User: The target is a bacterial DsrE family protein and the binder is a nanobody. How does the starting design sit on it?
Target sequence: MSVLGKKLGILLSTPPAHPNFNHALRLAETALAKGVQVFLYCIDEAVAGVEQPRVQQLQARGVKLFACAYAARRRSLALEDHAVLAGLSVVSELVAGTDRFVSFN
Starting nanobody: QVQLVESGGALVQPGGSLRLSCAASGFLSRFLMARWYRQAPGKEREWVAGMNLRTGLTSYEDSVKGRFTISRDDARNTVYLQMNSLKPEDTAVYYCNVDPFRDYWGQGTQVTVSS

Here is the predicted structure of the unmutated complex.
């Protein structure tokens, strides 16, 4: 299986304390271990978890990490150095450009 | 759009060292992440090391930790992989990749570690 052959998009909206935050990160970790190219887009309450060491290490290991610019600004989070800040156009690109797309709400 | 050129690969003996270079078009400040991957014959491309170019945070695959170091030179718009204590299992083509330009891969640079 080639790294370029498969792409997984994950949309994550729940805060770090919500079980689905952990479930989304575990999916990303497992997918990375299998050579899948993982895209993780944090929106709404999930932006509060972007700076967590676990999320940042996933990014360093190859997860393409995006964060909603509006959600970050509304919560006074400066995430420019920790993720690619994005809007709706990136979401549509992920839906169209990945082999599988899942969301955790 | 981005252009990345990997260089510095060579044939070396076990225990030797090499420094790989990844030269980028434009300034490194345009990028968020730099990562090194490698692919041995008959195997999948695997992640080796990563660096957040804005915070300096680094991470390494377990088998290279302590032997490999990712670094950068902003003046030369170049990311490096210093590889020490090389082993035969490090033999592979090495590639660099940067965020946010997620689909670009260069030709890579061959590292061969053998007696």
């Amino acid at each position: 299986m080639s790294v370029l052959g498969k792409k997984l998009g994950i949309l994550l909206s729940t805060p770090p304390a919500h079980p689905n935050f952990n479930h989304a990160l575990r999916l990303a970790e497992t997918a990375l271990a299998k050579g899948v190219q993982v895209f993780l887009y944090c929106i709404d309450e999930a932006v509060a978890g972007v700076e967590q060491p676990r999320v940042q290490q996933l990014q360093a290991r190859g997860v393409k990490l995006f964060a909603c610019a509006y959600a970050a600004r509304r919560r006074s989070l400066a995430l420019e150095d920790h993720a690619v800040l994005a809007g709706l156009s990136v979401v549509s690109e992920l839906v169209a450009g990945t082999d599988r797309f899942v969301s955790f709400n | 759009q981005v252009q990345l050129v990997e260089s510095g690969g060579a044939l070396v003996q076990p225990g030797g060292s090499l420094r790989l270079s990844c030269a980028a078009s434009g300034f490194l400040s345009r990028f968020l992440m730099a990562r090194w991957y490698r692919q041995a014959p008959g195997k999948e491309r695997e992640w080796v090391a990563g660096m957040n170019l804005r915070t300096g945070l680094t991470s390494y695959e377990d088998s290279v930790k302590g032997r490999f170091t990712i670094s950068r030179d902003d003046a030369r718009n170049t990311v490096y992989l210093q590889m020490n204590s090389l082993k035969p299992e490090d033999t592979a083509v090495y590639y660099c990749n940067v965020d946010p330009f997620r689909d670009y891969w260069g030709q890579g640079t061959q590292v061969t570690v053998s007696s």

Advisor: All structures and binding outcomes here are computational estimates, not measurements. Numbering is sequential, without an antibody scheme.

The binder's M33, R35 and framework W47 gather around target Q59 to V63, where R35 and W47 hydrogen-bond to the backbone. Binder L32, N52 and R54 meet the target's E80 to A83 loop. In CDR3, D99 forms a salt bridge with target K64.

User: What happens with R35N/R102V?

Advisor: It gives a large predicted loss. In CDR1, the shorter N35 gives up arginine's hydrogen bonds to the backbone of target Q59 and V63, and binder W47 loses hold of target A60. In CDR3, V102 still touches target F39 and K64. The contact changes point toward position 35, but neither replacement is isolated.

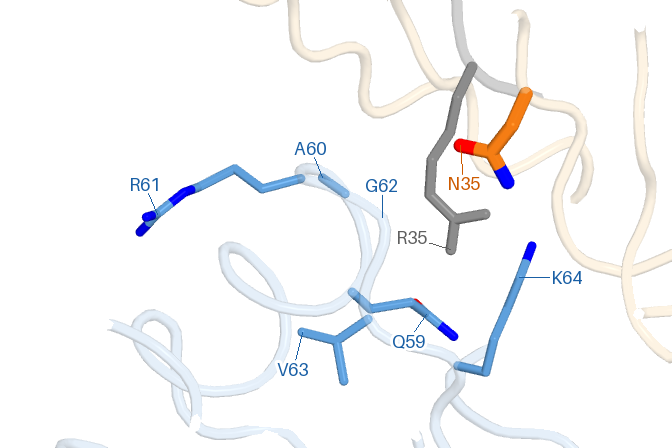
R35N near target Q59 to K64, with the old side chain gray, the new one orange and target residues blue. Throughout, dashed lines are the polar contacts of just the one model drawn; a bond that most other predictions lack is treated as absent in the text.

User: And R54H, in CDR2?

Advisor: Computed binding goes down. Histidine hydrogen-bonds to target D81 but drops arginine's bond to the E80 backbone. This acidic loop may prefer a flexible, positive side chain to a mostly neutral ring.

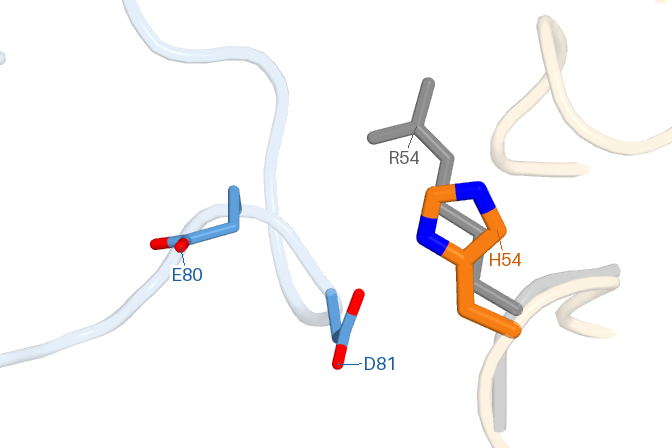
R54H with target E80 and D81.

User: What about T55W next door?

Advisor: That is a large predicted loss. Binder T55 only grazes target D81 and H82, and with tryptophan the complex cannot be placed reliably. The ring may be too bulky, though there are no dependable contacts to show it.

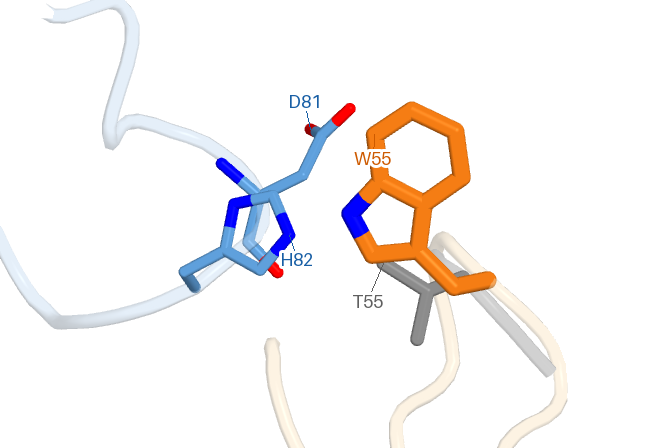
T55W laid onto the earlier design's pose, beside target D81 and H82.

User: How does M33L/D99E fare?

Advisor: The pair is predicted to destabilize the complex. Binder L33 keeps methionine's contact with target Q59 but loses A60, while E99 preserves the salt bridge to target K64. Either replacement could be responsible.

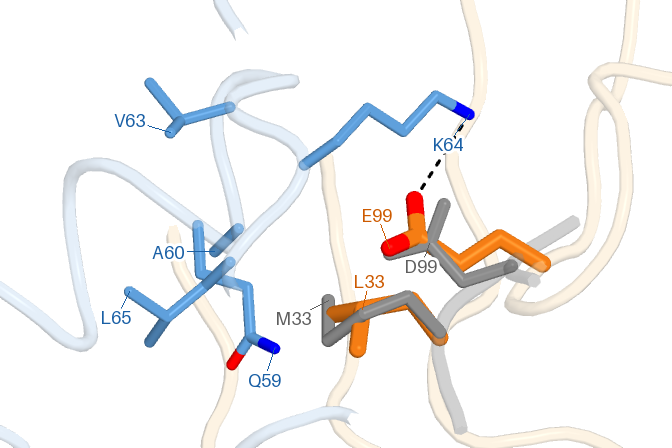
M33L/D99E with target Q59, A60 and V63 to L65.

User: What does T55L do?

Advisor: It makes a poorer predicted binder. Leucine presses against target D81 and H82, which threonine merely brushes. As with tryptophan, a larger hydrophobic group seems ill suited to this polar spot.

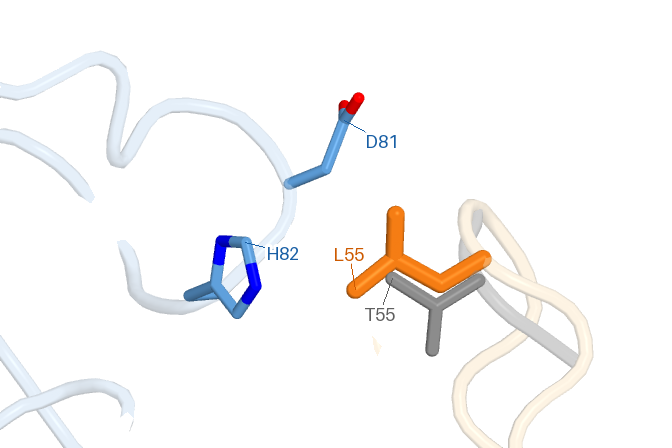
T55L beside target D81 and H82.

User: And D99S?

Advisor: This is a predicted gain, and the candidate becomes the reference. Serine touches target K64 without the salt bridge, and binder S59 loses its hydrogen bond to target Q57. Those changes do not explain the gain. Possibly a small neutral residue sits more easily here, with the binder's D103 available to balance the lysine.

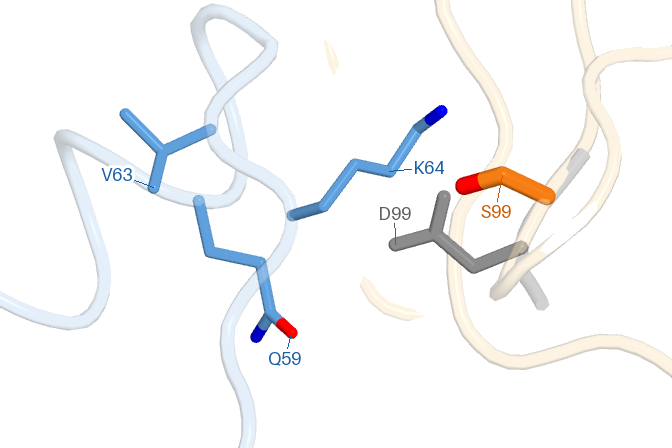
D99S with target Q59, V63 and K64.

User: With S99 in place, what about R54Y?

Advisor: Computed binding falls sharply. In the reference, R54 bonds to the target's E80 backbone and forms a salt bridge with D81. With tyrosine, no trustworthy arrangement emerges, again suggesting that a neutral ring is a poor match for this acidic loop.

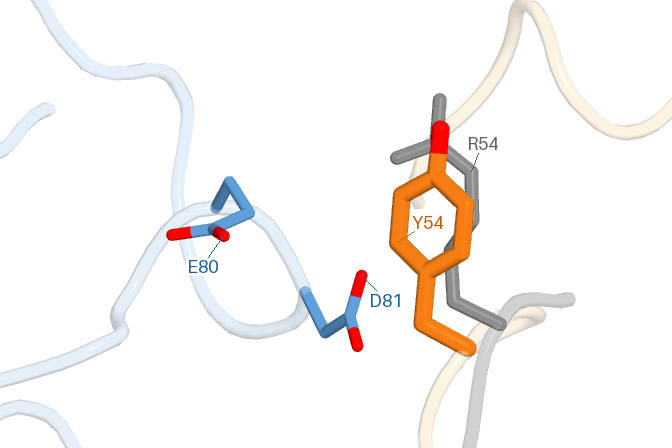
R54Y with target E80 and D81.

User: How does D103S turn out?

Advisor: It brings a predicted loss. The CDR3 salt bridge to target K64 becomes a hydrogen bond. With binder position 99 already neutral, D103 probably supplies the countercharge that lysine needs.

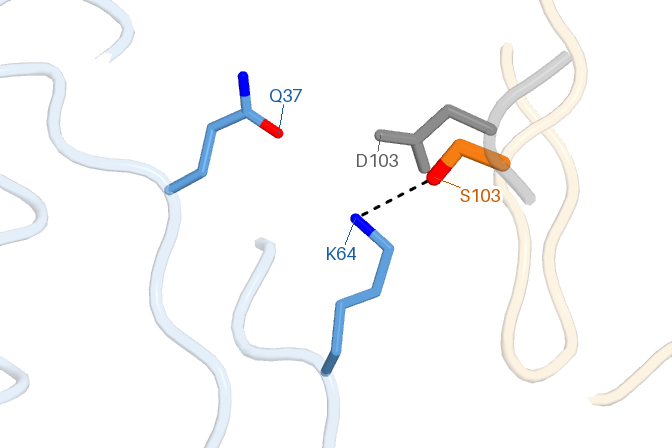
D103S with target Q37 and K64.

User: What about R35F?

Advisor: Computed binding is about unchanged, so R35 stays. Phenylalanine gives up the bonds to the backbone of target Q59, A60 and V63, and lies against A60 and G62 instead. Binder S59 also regains its bond to target Q57. Filling this space may matter more than the particular bonds, which would fit the result with the smaller asparagine.

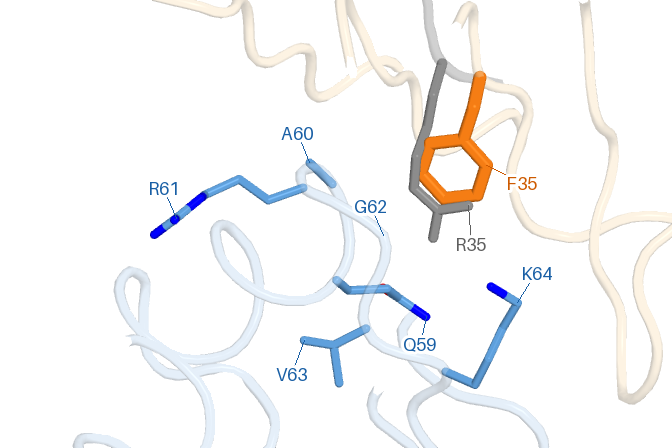
R35F with target Q59 to K64.

User: And S99L?

Advisor: It is a much poorer predicted binder. Serine's contact with target K64 goes, leucine finds no stable partner, and binder R35 loses its bond to the target's A60 backbone. A bulky hydrophobic residue may disturb how CDR3 sits.

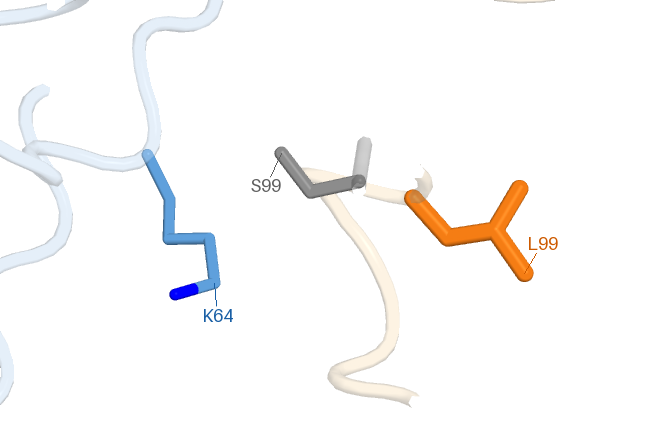
S99L near target K64.

User: What comes of L57F/F101W?

Advisor: Together they are predicted to stabilize the complex, and this becomes the reference. In CDR2, F57 rests against target Q56 and Q57, where leucine hardly reaches Q56. In CDR3, W101 keeps target F66 and trades V84 for E93 and L94. Both larger rings plausibly cover more surface, but their contributions cannot be separated.

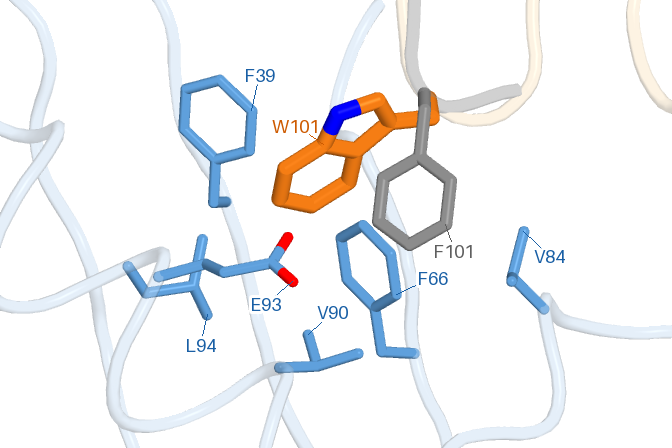
F101W with target F39, F66, V84, V90, E93 and L94.

User: How about R54K/P100K?

Advisor: Computed binding goes up, and both replacements carry forward. K54 loses the bond to the target's E80 backbone but keeps a positive charge against D81. K100 exchanges proline's contact with target V84 for a backbone hydrogen bond to K64, and binder W101 now touches V84. Removing proline frees a backbone NH and relaxes the loop, which may help, although neither change is tested alone.

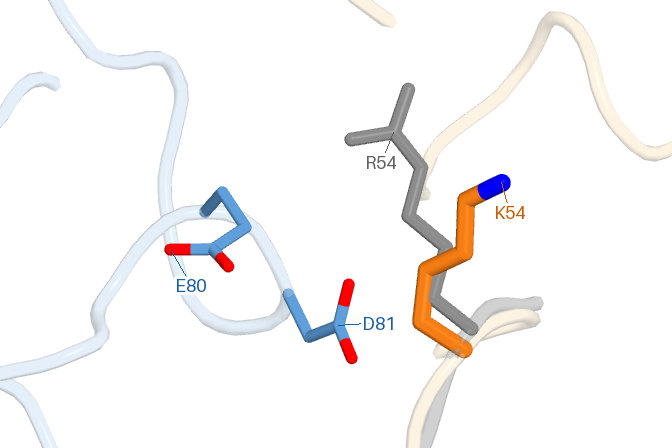
R54K with target E80 and D81.

User: What does M33Q do?

Advisor: It makes little predicted difference, and M33 stays. Glutamine, similar in length, keeps target Q59 but loses A60, so that contact appears dispensable.

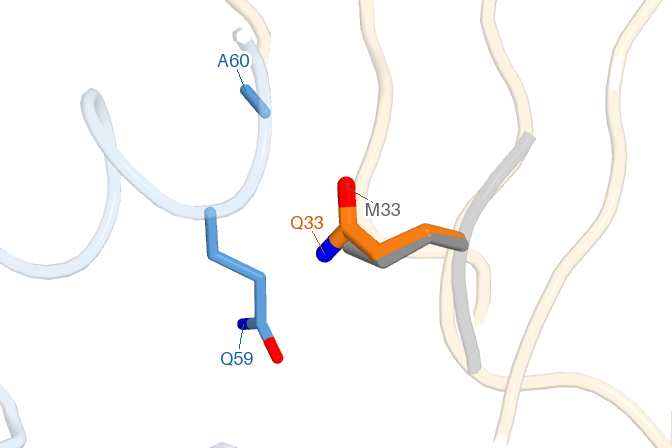
M33Q with target Q59 and A60.

User: And S59H/W101M?

Advisor: The candidate is roughly level with the reference in computed binding and is not adopted. Binder H59 swaps a hydrogen bond to target Q57 for contact with Q57 and R61. M101 keeps the backbone bond to target K64 and touches F66 and V84, but loses V90. Both replacements may be tolerated, or their effects may cancel.

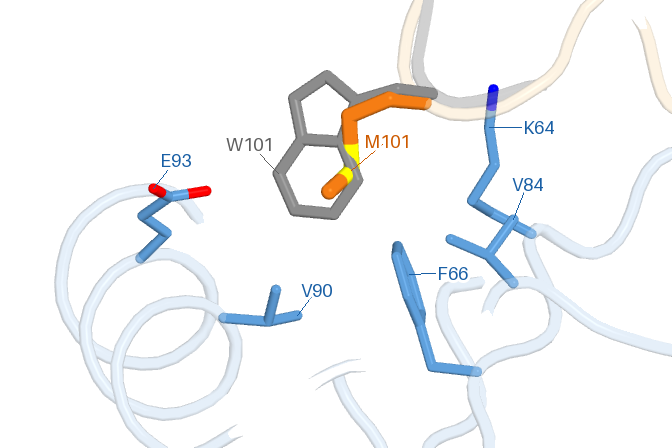
W101M with target K64, F66, V84, V90 and E93.

User: What about W101F alone?

Advisor: Predicted binding holds about steady, and W101 remains. Phenylalanine retains the backbone bond to target K64 and the F66 contact while losing V84 and V90. Tryptophan's extra reach seems unnecessary here, hinting that F57 mattered more in the earlier pair.

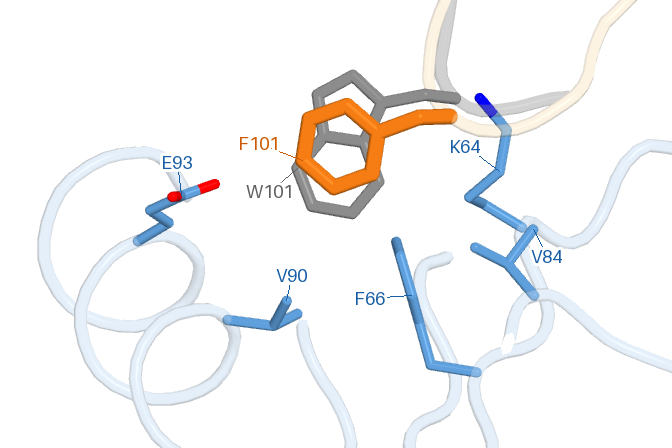
W101F with target K64, F66, V84, V90 and E93.

User: How does G50H/K54R fare?

Advisor: It is predicted to destabilize the complex. In CDR2, H50 leans on target A60, which glycine scarcely meets, and R54 touches D81 as lysine does. Binder N52 loses its bond to target Q56, and T55 leaves D81 and H82. The added bulk may shift CDR2, but the return to arginine could also contribute.

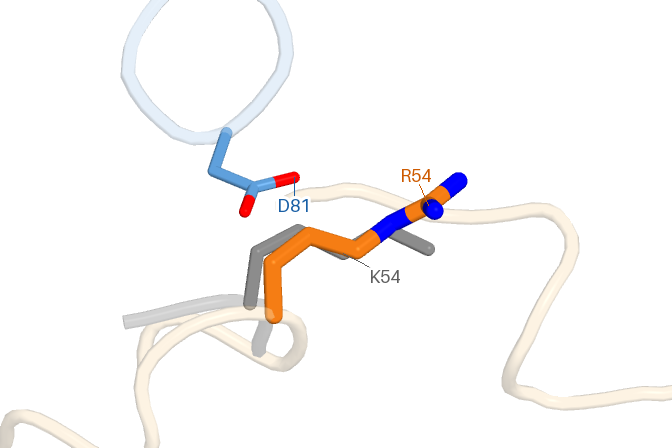
K54R beside target D81.

User: And G50R/S99A?

Advisor: The predicted loss is large. In the reference, binder G50 and S99 only skim target A60 and K64, respectively, and the candidate has no reliable docked structure. Arginine may not fit where glycine sits, though S99A cannot be excluded as a cause.

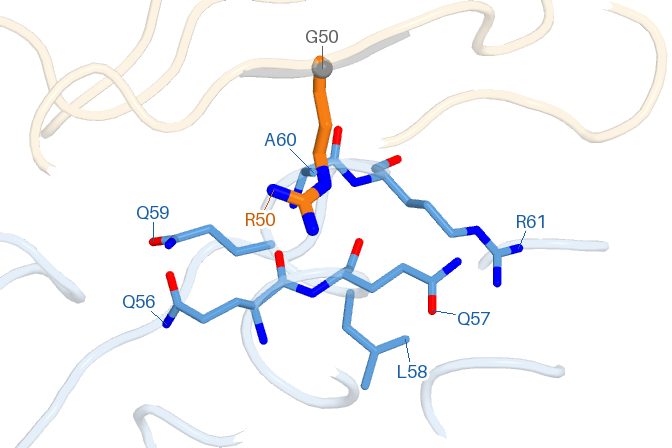
G50R laid onto the earlier design's pose, near target Q56 to R61.

User: Which design is best overall?

Advisor: The one carrying R54K/L57F/D99S/P100K/F101W, a far better predicted binder than the start, with a confidently modelled interface.
Final sequence: QVQLVESGGALVQPGGSLRLSCAASGFLSRFLMARWYRQAPGKEREWVAGMNLKTGFTSYEDSVKGRFTISRDDARNTVYLQMNSLKPEDTAVYYCNVSKWRDYWGQGTQVTVSS

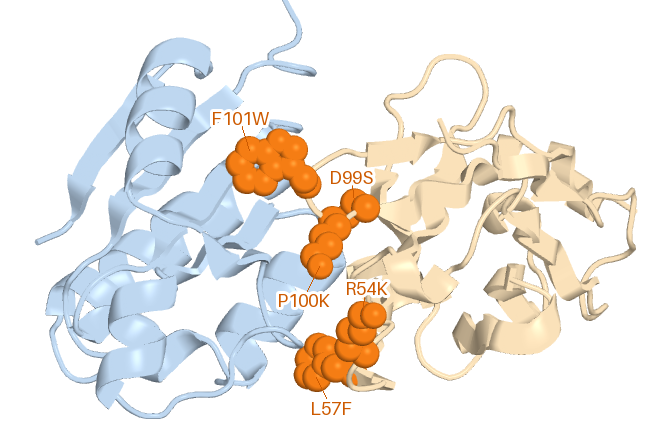
The final complex, with the target pale blue, the binder pale orange and side chains that differ from the start as orange spheres.

User: What does this target want from a binder?

Advisor: The predictions favor covering three neighboring areas. Along target Q56 to G62, they favor a large residue at binder 35, either arginine or phenylalanine, supported by W47 and probably an aromatic at 57. Position 33 accepts methionine or glutamine.

At the acidic E80 and D81 loop, they favor a flexible positive residue at binder 54 and the small, polar T55, with L32 and N52 holding the loop alongside.

Around target K64 and F66, they favor the D103 salt bridge, a small serine at binder 99, backbone hydrogen bonds from 100 and 101, and a sizeable hydrophobic side chain at 101, which need not be tryptophan.

They argue against rings at 54, bulky hydrophobic groups at 55 or 99, and removing the charge at 103. Shortening 35 or enlarging G50 also looks risky, although those changes appear only in pairs.